The binder covers a largely hydrophobic patch of beta strands on a cupin type-2 domain-containing protein, along with the loops at its rim. It is a helical minibinder of 64 residues that meets this surface with its first and third helices.

Target sequence: MKQAKRDVPVRVDTPDATARQRTGFGDASGYGELSGEYFTFAAGTDITPLLAGLEDDHCQCPHWGYVLTGDLGVSYTDGSRETARAGDLFYWPPGHTVRAREDSEIVMFSPQEEHSAVIEHIQAKLG

Starting binder sequence: SMEKKEKRFMLRVLKLLTQVLLDQGVVKSEEEAEFIIDLFKKVLEKNSPRETFEKFVRYIKENQ

This is the structural model for those sequences.
Amino acid sequence: MKQAKRDVPVRVDTPDATARQRTGFGDASGYGELSGEYFTFAAGTDITPLLAGLEDDHCQCPHWGYVLTGDLGVSYTDGSRETARAGDLFYWPPGHTVRAREDSEIVMFSPQEEHSAVIEHIQAKLG
Amino acid sequence: SMEKKEKRFMLRVLKLLTQVLLDQGVVKSEEEAEFIIDLFKKVLEKNSPRETFEKFVRYIKENQ
């Protein structure tokens, strides 16, 4: 299945960040459906405040992806950190948050139901 | 079973990421993409989904 980025539905659109998510992006057996997602972050954006109220105030949805452009700092509930830069493949296990050091864009695949719930939480925080 | 479901999920993720890498020019041809998927189907038979993903990342990094 293939879908052009511009045709992936917008779920969040702010000056600091966009999130595009296409649900039903393939059979995820065991996790239900997959979603295919494009997220952008302006330099300096930190999503941590938007995750407040979720378990441990972090995203518990795993993501498998690739950094198209930029430089992202990833922090985990246990205080560990990692960096994902343009050209990197990544896996972000449950318990993560993200801060952009540069204008950044990622493509990733996530369990649809789990990440849709996180996105709805973010939408409510922005509302 | 849960393990079988997790392996099917991981295979789908690897197929989708390989397509992204092909579109980005990191994977050079559809033939290479097919080779990678066939290889990682076999790796997934012998390894956990997490170990398989780690091996995939290393493979791509080493073969750029």

Every structure and binding outcome here is a computational prediction, and none comes from an assay. Swaps always change binder residues, and target residues are identified as such. Each candidate is built from and compared with the current lead, initially the starting binder.

## Candidate 1

Would M10D with V26L hurt the binder's predicted grip on the target?

Result: Yes, modelled binding is far weaker, and the swaps are dropped. Binder M10 rests against target W64, while loop residue V26 grazes target Y66. The candidate has no reliable placement. A charge beside the tryptophan is a plausible cause, though V26L may contribute.

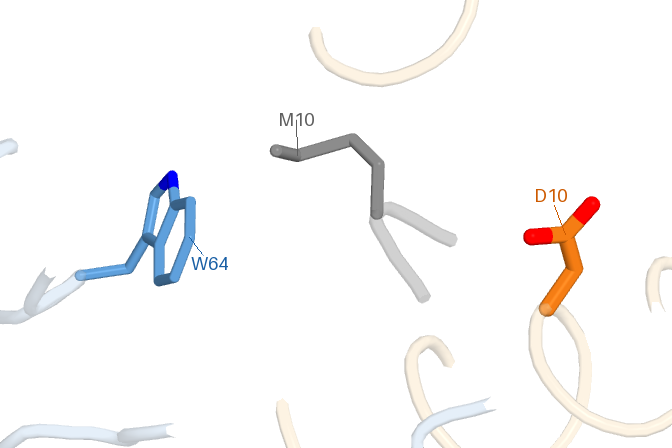
M10D overlaid on the lead's pose beside target W64, with the old side chain gray, the new one orange and the target blue. Throughout, dashed lines are the polar contacts of just the one model drawn; the text goes by what most predictions agree on, which may be fewer bonds.

## Candidate 2

Does the Q24M, F53W variant retain, exceed or fall short of the current lead's predicted binding?

Result: It falls far short. Binder M24 keeps the glutamine's contact with target L68. In helix 3, W53 keeps target W64, F90 and Y91 and adds L89, but binder V20 loses target Y66. The larger ring may shift how the helices sit.

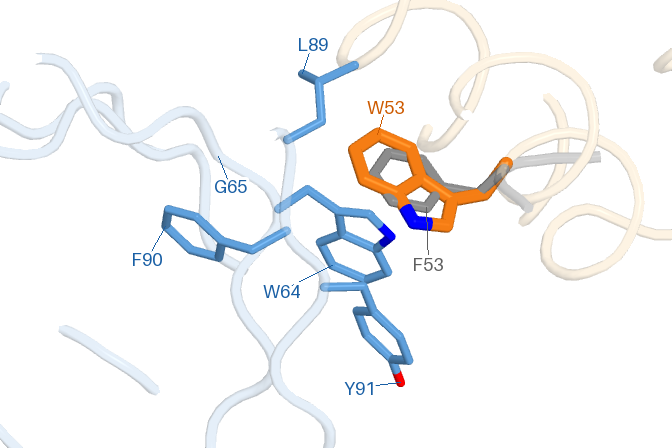
F53W among target W64, L89, F90 and Y91.

## Candidate 3

True or false: with R12Q and I36T, the binder is predicted to bind less well than the current lead?

Result: False; predicted binding improves, and this becomes the current lead. Binder position 12 lies against target L34 before and after, and position 36, in helix 2, makes no lasting target contact. The contacts do not explain the gain.

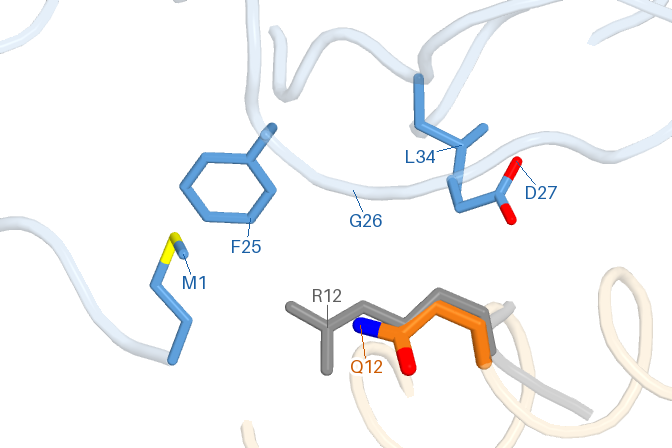
R12Q near target F25, D27 and L34.

## Candidate 4

Would V20L with D23E loosen the modelled hold on the target?

Result: Yes, predicted binding weakens greatly. In the current lead, V20 nestles among target Y66, V107 and F109, and binder D23 forms a salt bridge with target K2. No dependable binding arrangement emerges after the swaps. Both preserve chemistry but add length, suggesting that size matters at one or both positions.

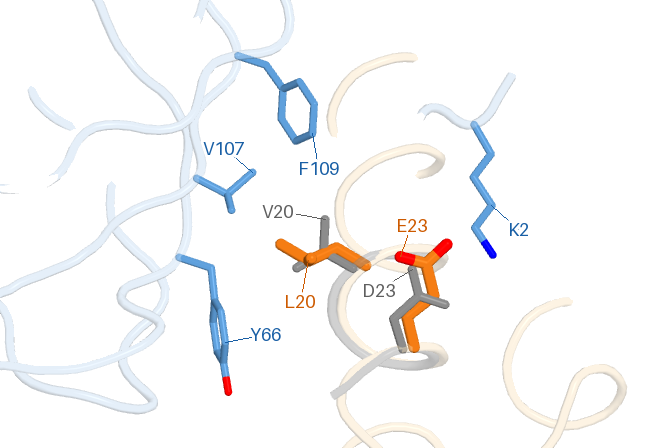
V20L and D23E with target K2, Y66, V107 and F109.

## Candidate 5

With F9Y and L21F, does computed binding match, surpass or trail that of the current lead?

Result: It trails by a wide margin. Binder F9 sits among target A28, Y31, L34 and W64, and binder L21 meets target Y66 and L89. The candidate cannot be placed with confidence. Either the added hydroxyl or the bulkier ring could disturb a close hydrophobic fit.

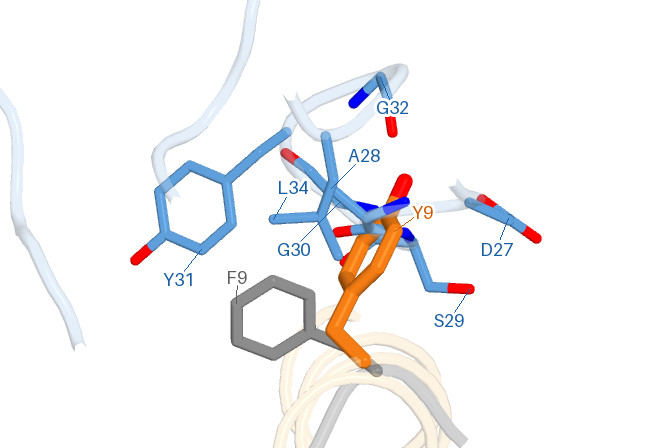
F9Y overlaid on the lead's pose near target A28, Y31 and L34.

## Candidate 6

True or false: R8K, L16N and Q24R lower predicted binding?

Result: True, it is predicted to bind far less well. Binder K8 turns a faint contact with target S29 into a hydrogen bond, and binder N16 stays against target F25 and F109. Binder R24 hydrogen-bonds to the backbone of target L68 but loses the glutamine's contact with target Y66. The new bonds may not repay the cost of taking polar groups out of water.

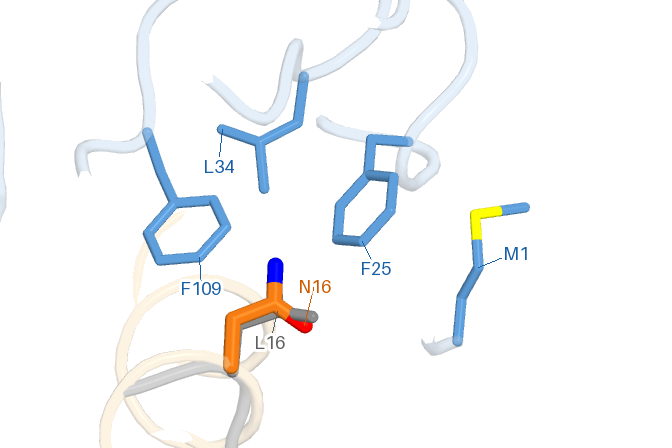
L16N beside target F25, L34 and F109.

## Candidate 7

Would L17Q, L21D and F53A be expected to hurt the binder's grip?

Result: Yes, computed binding drops sharply. Binder L17 lies over target G65, L89 and F109, while binder L21 and F53 cover neighbouring strand residues. The swaps leave no credible pose, probably because two hydrophobic side chains turn polar and a third loses its ring. Their separate costs are unknown.

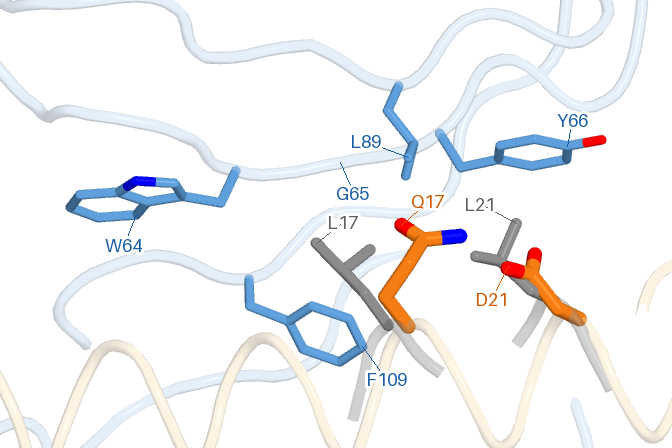
L17Q and L21D overlaid on the lead's pose near target G65, Y66, L89 and F109.

## Candidate 8

Does the Q12H, L17A, V57Y variant retain, exceed or fall short of the current lead's modelled binding?

Result: It falls far short. In the current lead, Q12 contacts target L34, and binder L17 and V57 share target L89. The candidate's position on the target is uncertain. Alanine may leave a cavity while tyrosine crowds the same area, and the histidine's effect cannot be separated.

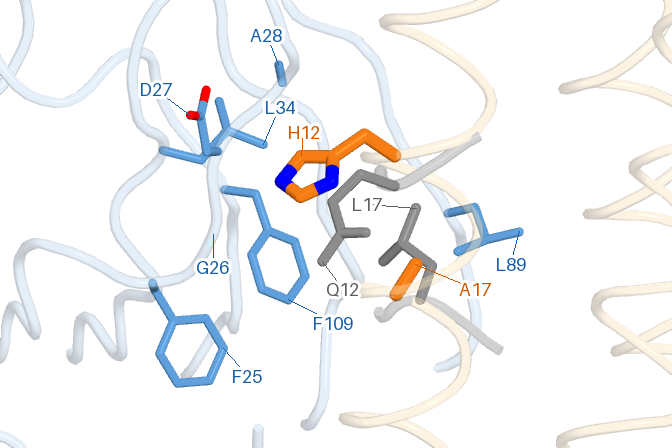
Q12H and L17A with target F25, L34, L89 and F109.

## Candidate 9

True or false: with E6R and L16D, predicted binding no longer equals that of the current lead?

Result: True, predicted binding is weaker. Binder E6 brushes target S29, whereas the arginine has no steady partner. Binder D16 remains against target F25 and F109, as the leucine does. A carboxylate beside two aromatic rings may be poorly hydrated.

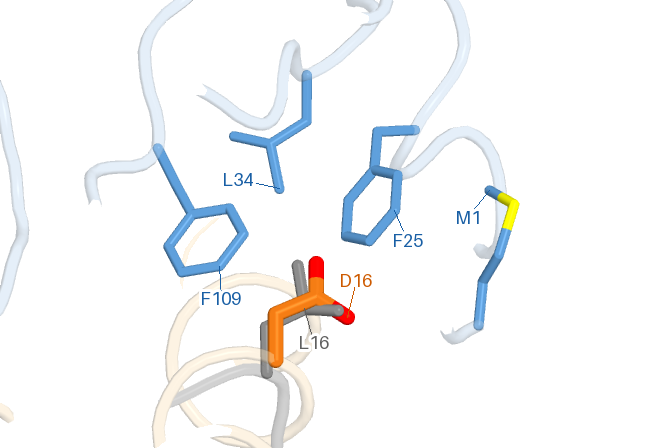
L16D beside target F25, L34 and F109.

## Candidate 10

Would L16W with L17H weaken the predicted interaction?

Result: Yes, by a large amount. The two binder leucines together cover target F25, G65, L89 and F109, and with their replacements no trustworthy pose is found. Tryptophan may be too bulky here, and histidine too polar and rigid for the surface that binder L17 occupies.

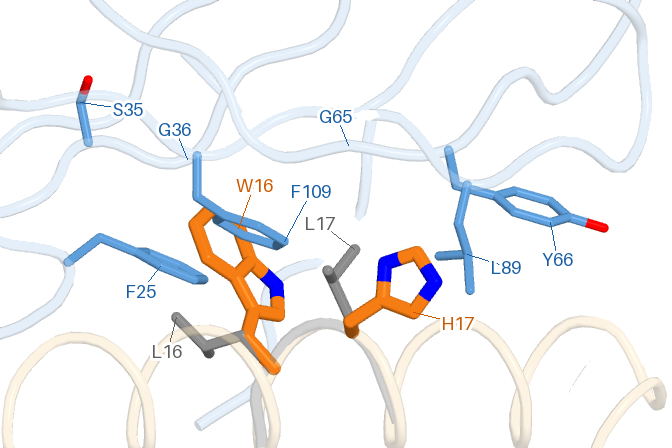
L16W and L17H overlaid on the lead's pose near target F25, G65, L89 and F109.

## Candidate 11

With D23M and V57I, is expected binding equal to, above or below that of the current lead?

Result: Below it. Binder position 23 trades its salt bridge with target K2 for a glancing contact with target Y38. Binder I57 keeps the valine's contact with target L89, and binder V13 gains target L34. The lost charge pair is the likeliest cost, although it is not tested alone.

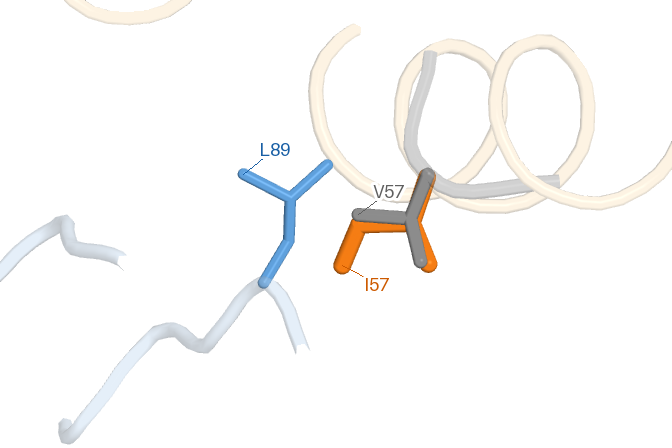
V57I beside target L89.

## Candidate 12

True or false: F9Y with L17Y reduces modelled binding?

Result: True, and the predicted loss is large. Binder F9 lies between the target's Y31 loop and W64, and binder L17 lies over target G65. With two tyrosines, the binder has no convincing placement. Burying hydroxyls may be costly, but F9Y again has a companion swap, so its share is unclear.

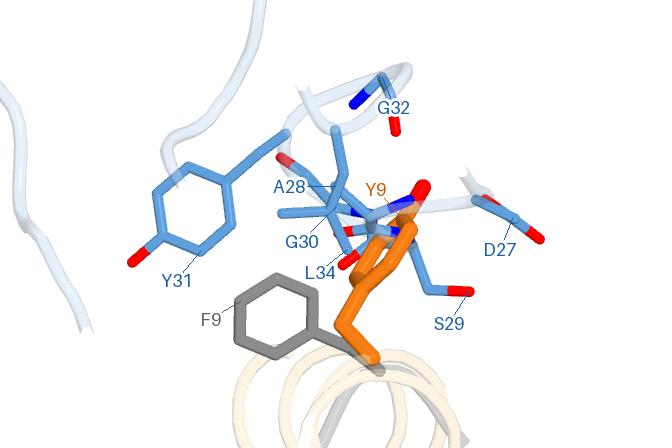
F9Y superimposed on the lead's pose beside target A28, Y31 and L34.

## Candidate 13

Would V13F with V26L hurt the computed grip on the target?

Result: Yes, predicted binding is much weaker. Binder V13 presses on target W64, while binder V26 only skims target Y66. The candidate settles into no reliable pose. A phenyl ring may not fit the valine's space, although V26L, shared with candidate 1, could also be harmful.

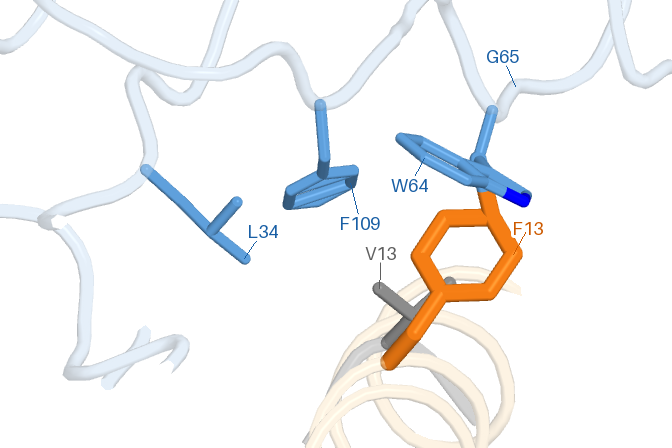
V13F among target L34, W64, G65 and F109.

## Candidate 14

Does the R8Q, L17M, Q19D variant retain, exceed or fall short of the current lead's predicted binding?

Result: It falls far short. Binder M17 keeps the leucine's partners and adds target W64, and binder position 8 still only brushes the target loop. Binder D19 loses the glutamine's faint contact with target K2. These modest contact changes do not account for so large a loss.

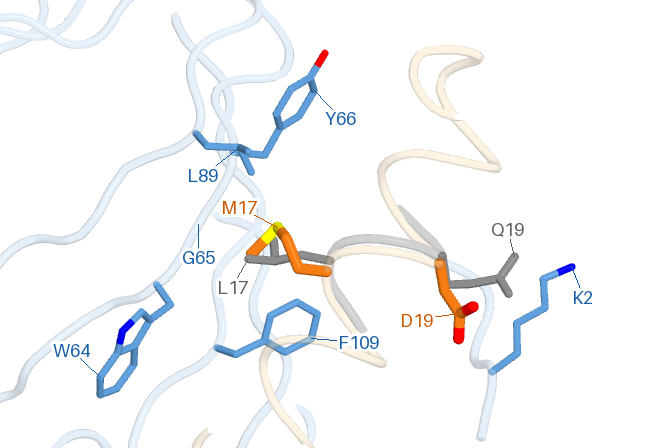
L17M and Q19D with target K2, W64, G65, L89 and F109.

## Candidate 15

True or false: with F9T, D23W and Q24M, the binder is expected to bind less well?

Result: True, far less well in the prediction. The swaps replace the ring beside target L34 and W64, the charge paired with target K2, and the glutamine against target Y66 and L68. No dependable pose remains, perhaps because helix 1 loses support toward both ends.

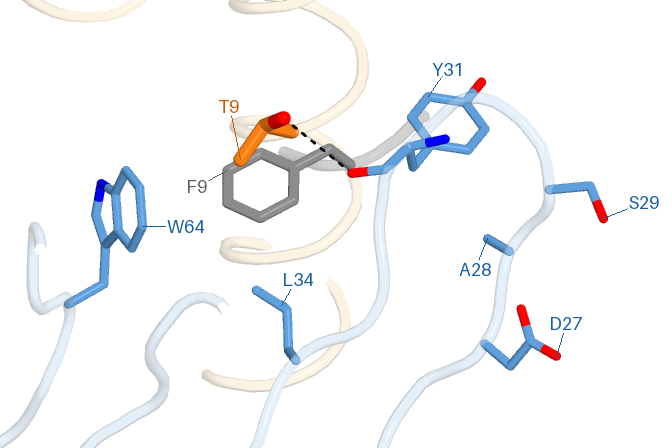
F9T near target A28, Y31, L34 and W64.

## Candidate 16

Would K4E, L16G and R50E hurt the binder's predicted grip?

Result: No, predicted binding improves, and all three swaps enter the current lead. Binder L16 rests on target F25 and F109, whereas glycine only grazes the latter. Binder positions 4 and 50 have no steady target contact before or after. Less bulk might let the helix settle, or the more negative charge might help, but the contacts do not decide it.

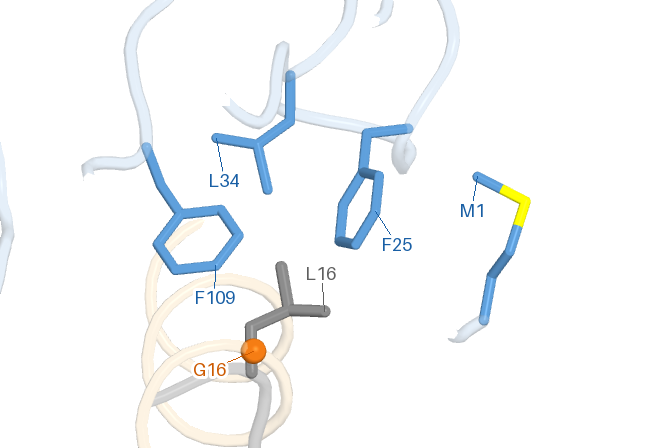
L16G beside target F25, L34 and F109.

## Candidate 17

With R8K and I60W, does modelled binding match, surpass or trail that of the current lead?

Result: It trails. Binder R8 has no steady target contact in this lead, and lysine just reaches target S29. Binder W60 meets target L89 as isoleucine does, and binder Q24 gains target Y66. The contacts offer no clear cause, though tryptophan may be oversized here.

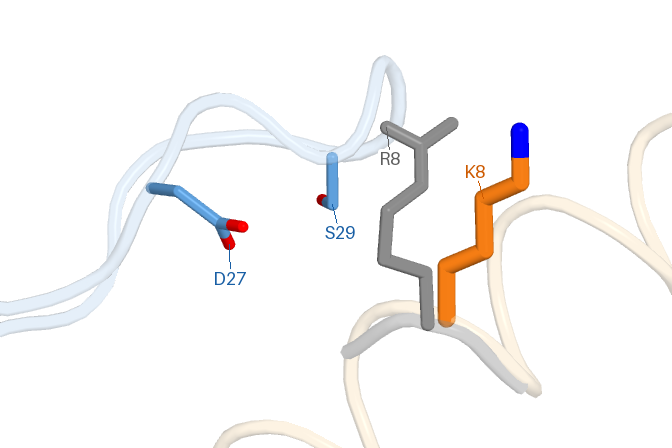
R8K near target D27 and S29.

## Candidate 18

True or false: K5Q, V13A and I60V leave predicted binding below that of the current lead?

Result: True, far below. Binder A13 loses the valine's packing against target W64 and only skims target L34 and F109. Binder position 5 loses a faint contact with target G30, while binder V60 keeps target L89. A gap beside the target's tryptophan is a reasonable explanation.

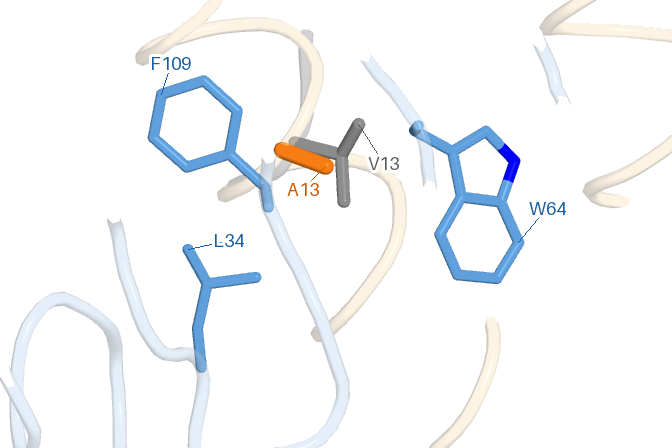
V13A among target L34, W64 and F109.

## Candidate 19

Would R8Y with I60V loosen the modelled hold on the target?

Result: No, predicted binding strengthens, and both swaps are kept. Binder Y8 lies against target Y31, where arginine has no lasting contact. Binder V60 still meets target L89, and binder Q24 gains target Y66. The new aromatic pairing plausibly helps, though neither swap is isolated. The outcome also suggests that I60V is not the main problem in candidate 18.

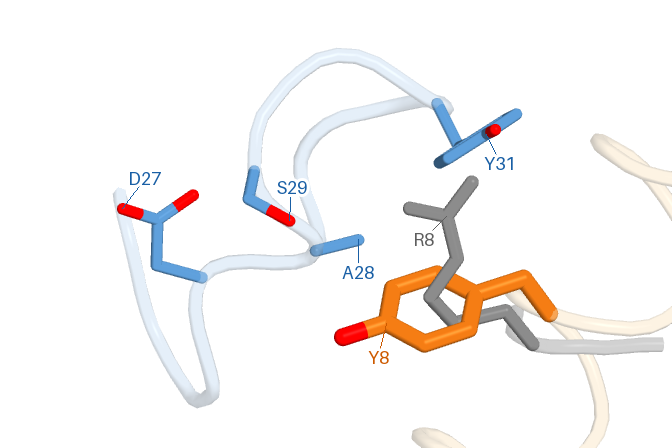
R8Y near target D27, A28, S29 and Y31.

## The final design

Candidate 19 is the best overall, carrying K4E, R8Y, R12Q, L16G, I36T, R50E and I60V. Its predicted binding is far better than the starting binder's, and its interface is modelled with confidence.

Final binder sequence: SMEEKEKYFMLQVLKGLTQVLLDQGVVKSEEEAEFTIDLFKKVLEKNSPEETFEKFVRYVKENQ

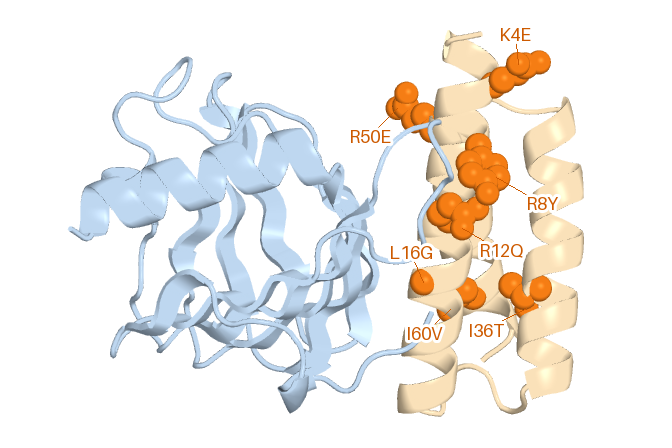
The final complex, with the target pale blue, the binder pale orange and side chains that differ from the start as orange spheres.

## What this target wants

The predictions favor a closely fitted hydrophobic face on helix 1. Binder F9, M10 and V13 gather around target W64, binder L17 lies over target G65, and binder V20 and L21 meet target Y66. From helix 3, F53 covers target W64, F90 and Y91, while binder F56, V57 and V60 surround target L89.

At the edges, the favored design has an aromatic residue at binder position 8 against target Y31, aspartate at 23 to pair with target K2, and glutamine at 24 beside target Y66 and L68. Binder position 16 needs no large side chain, and valine suffices at 60.

Because the swaps come in groups, rules for single positions are inferences. The predictions favor keeping the salt bridge and avoiding polar groups at binder positions 9, 10, 17 and 21, smaller side chains at 13 and 17, and extra bulk at 13, 17, 20, 21, 53 and 60.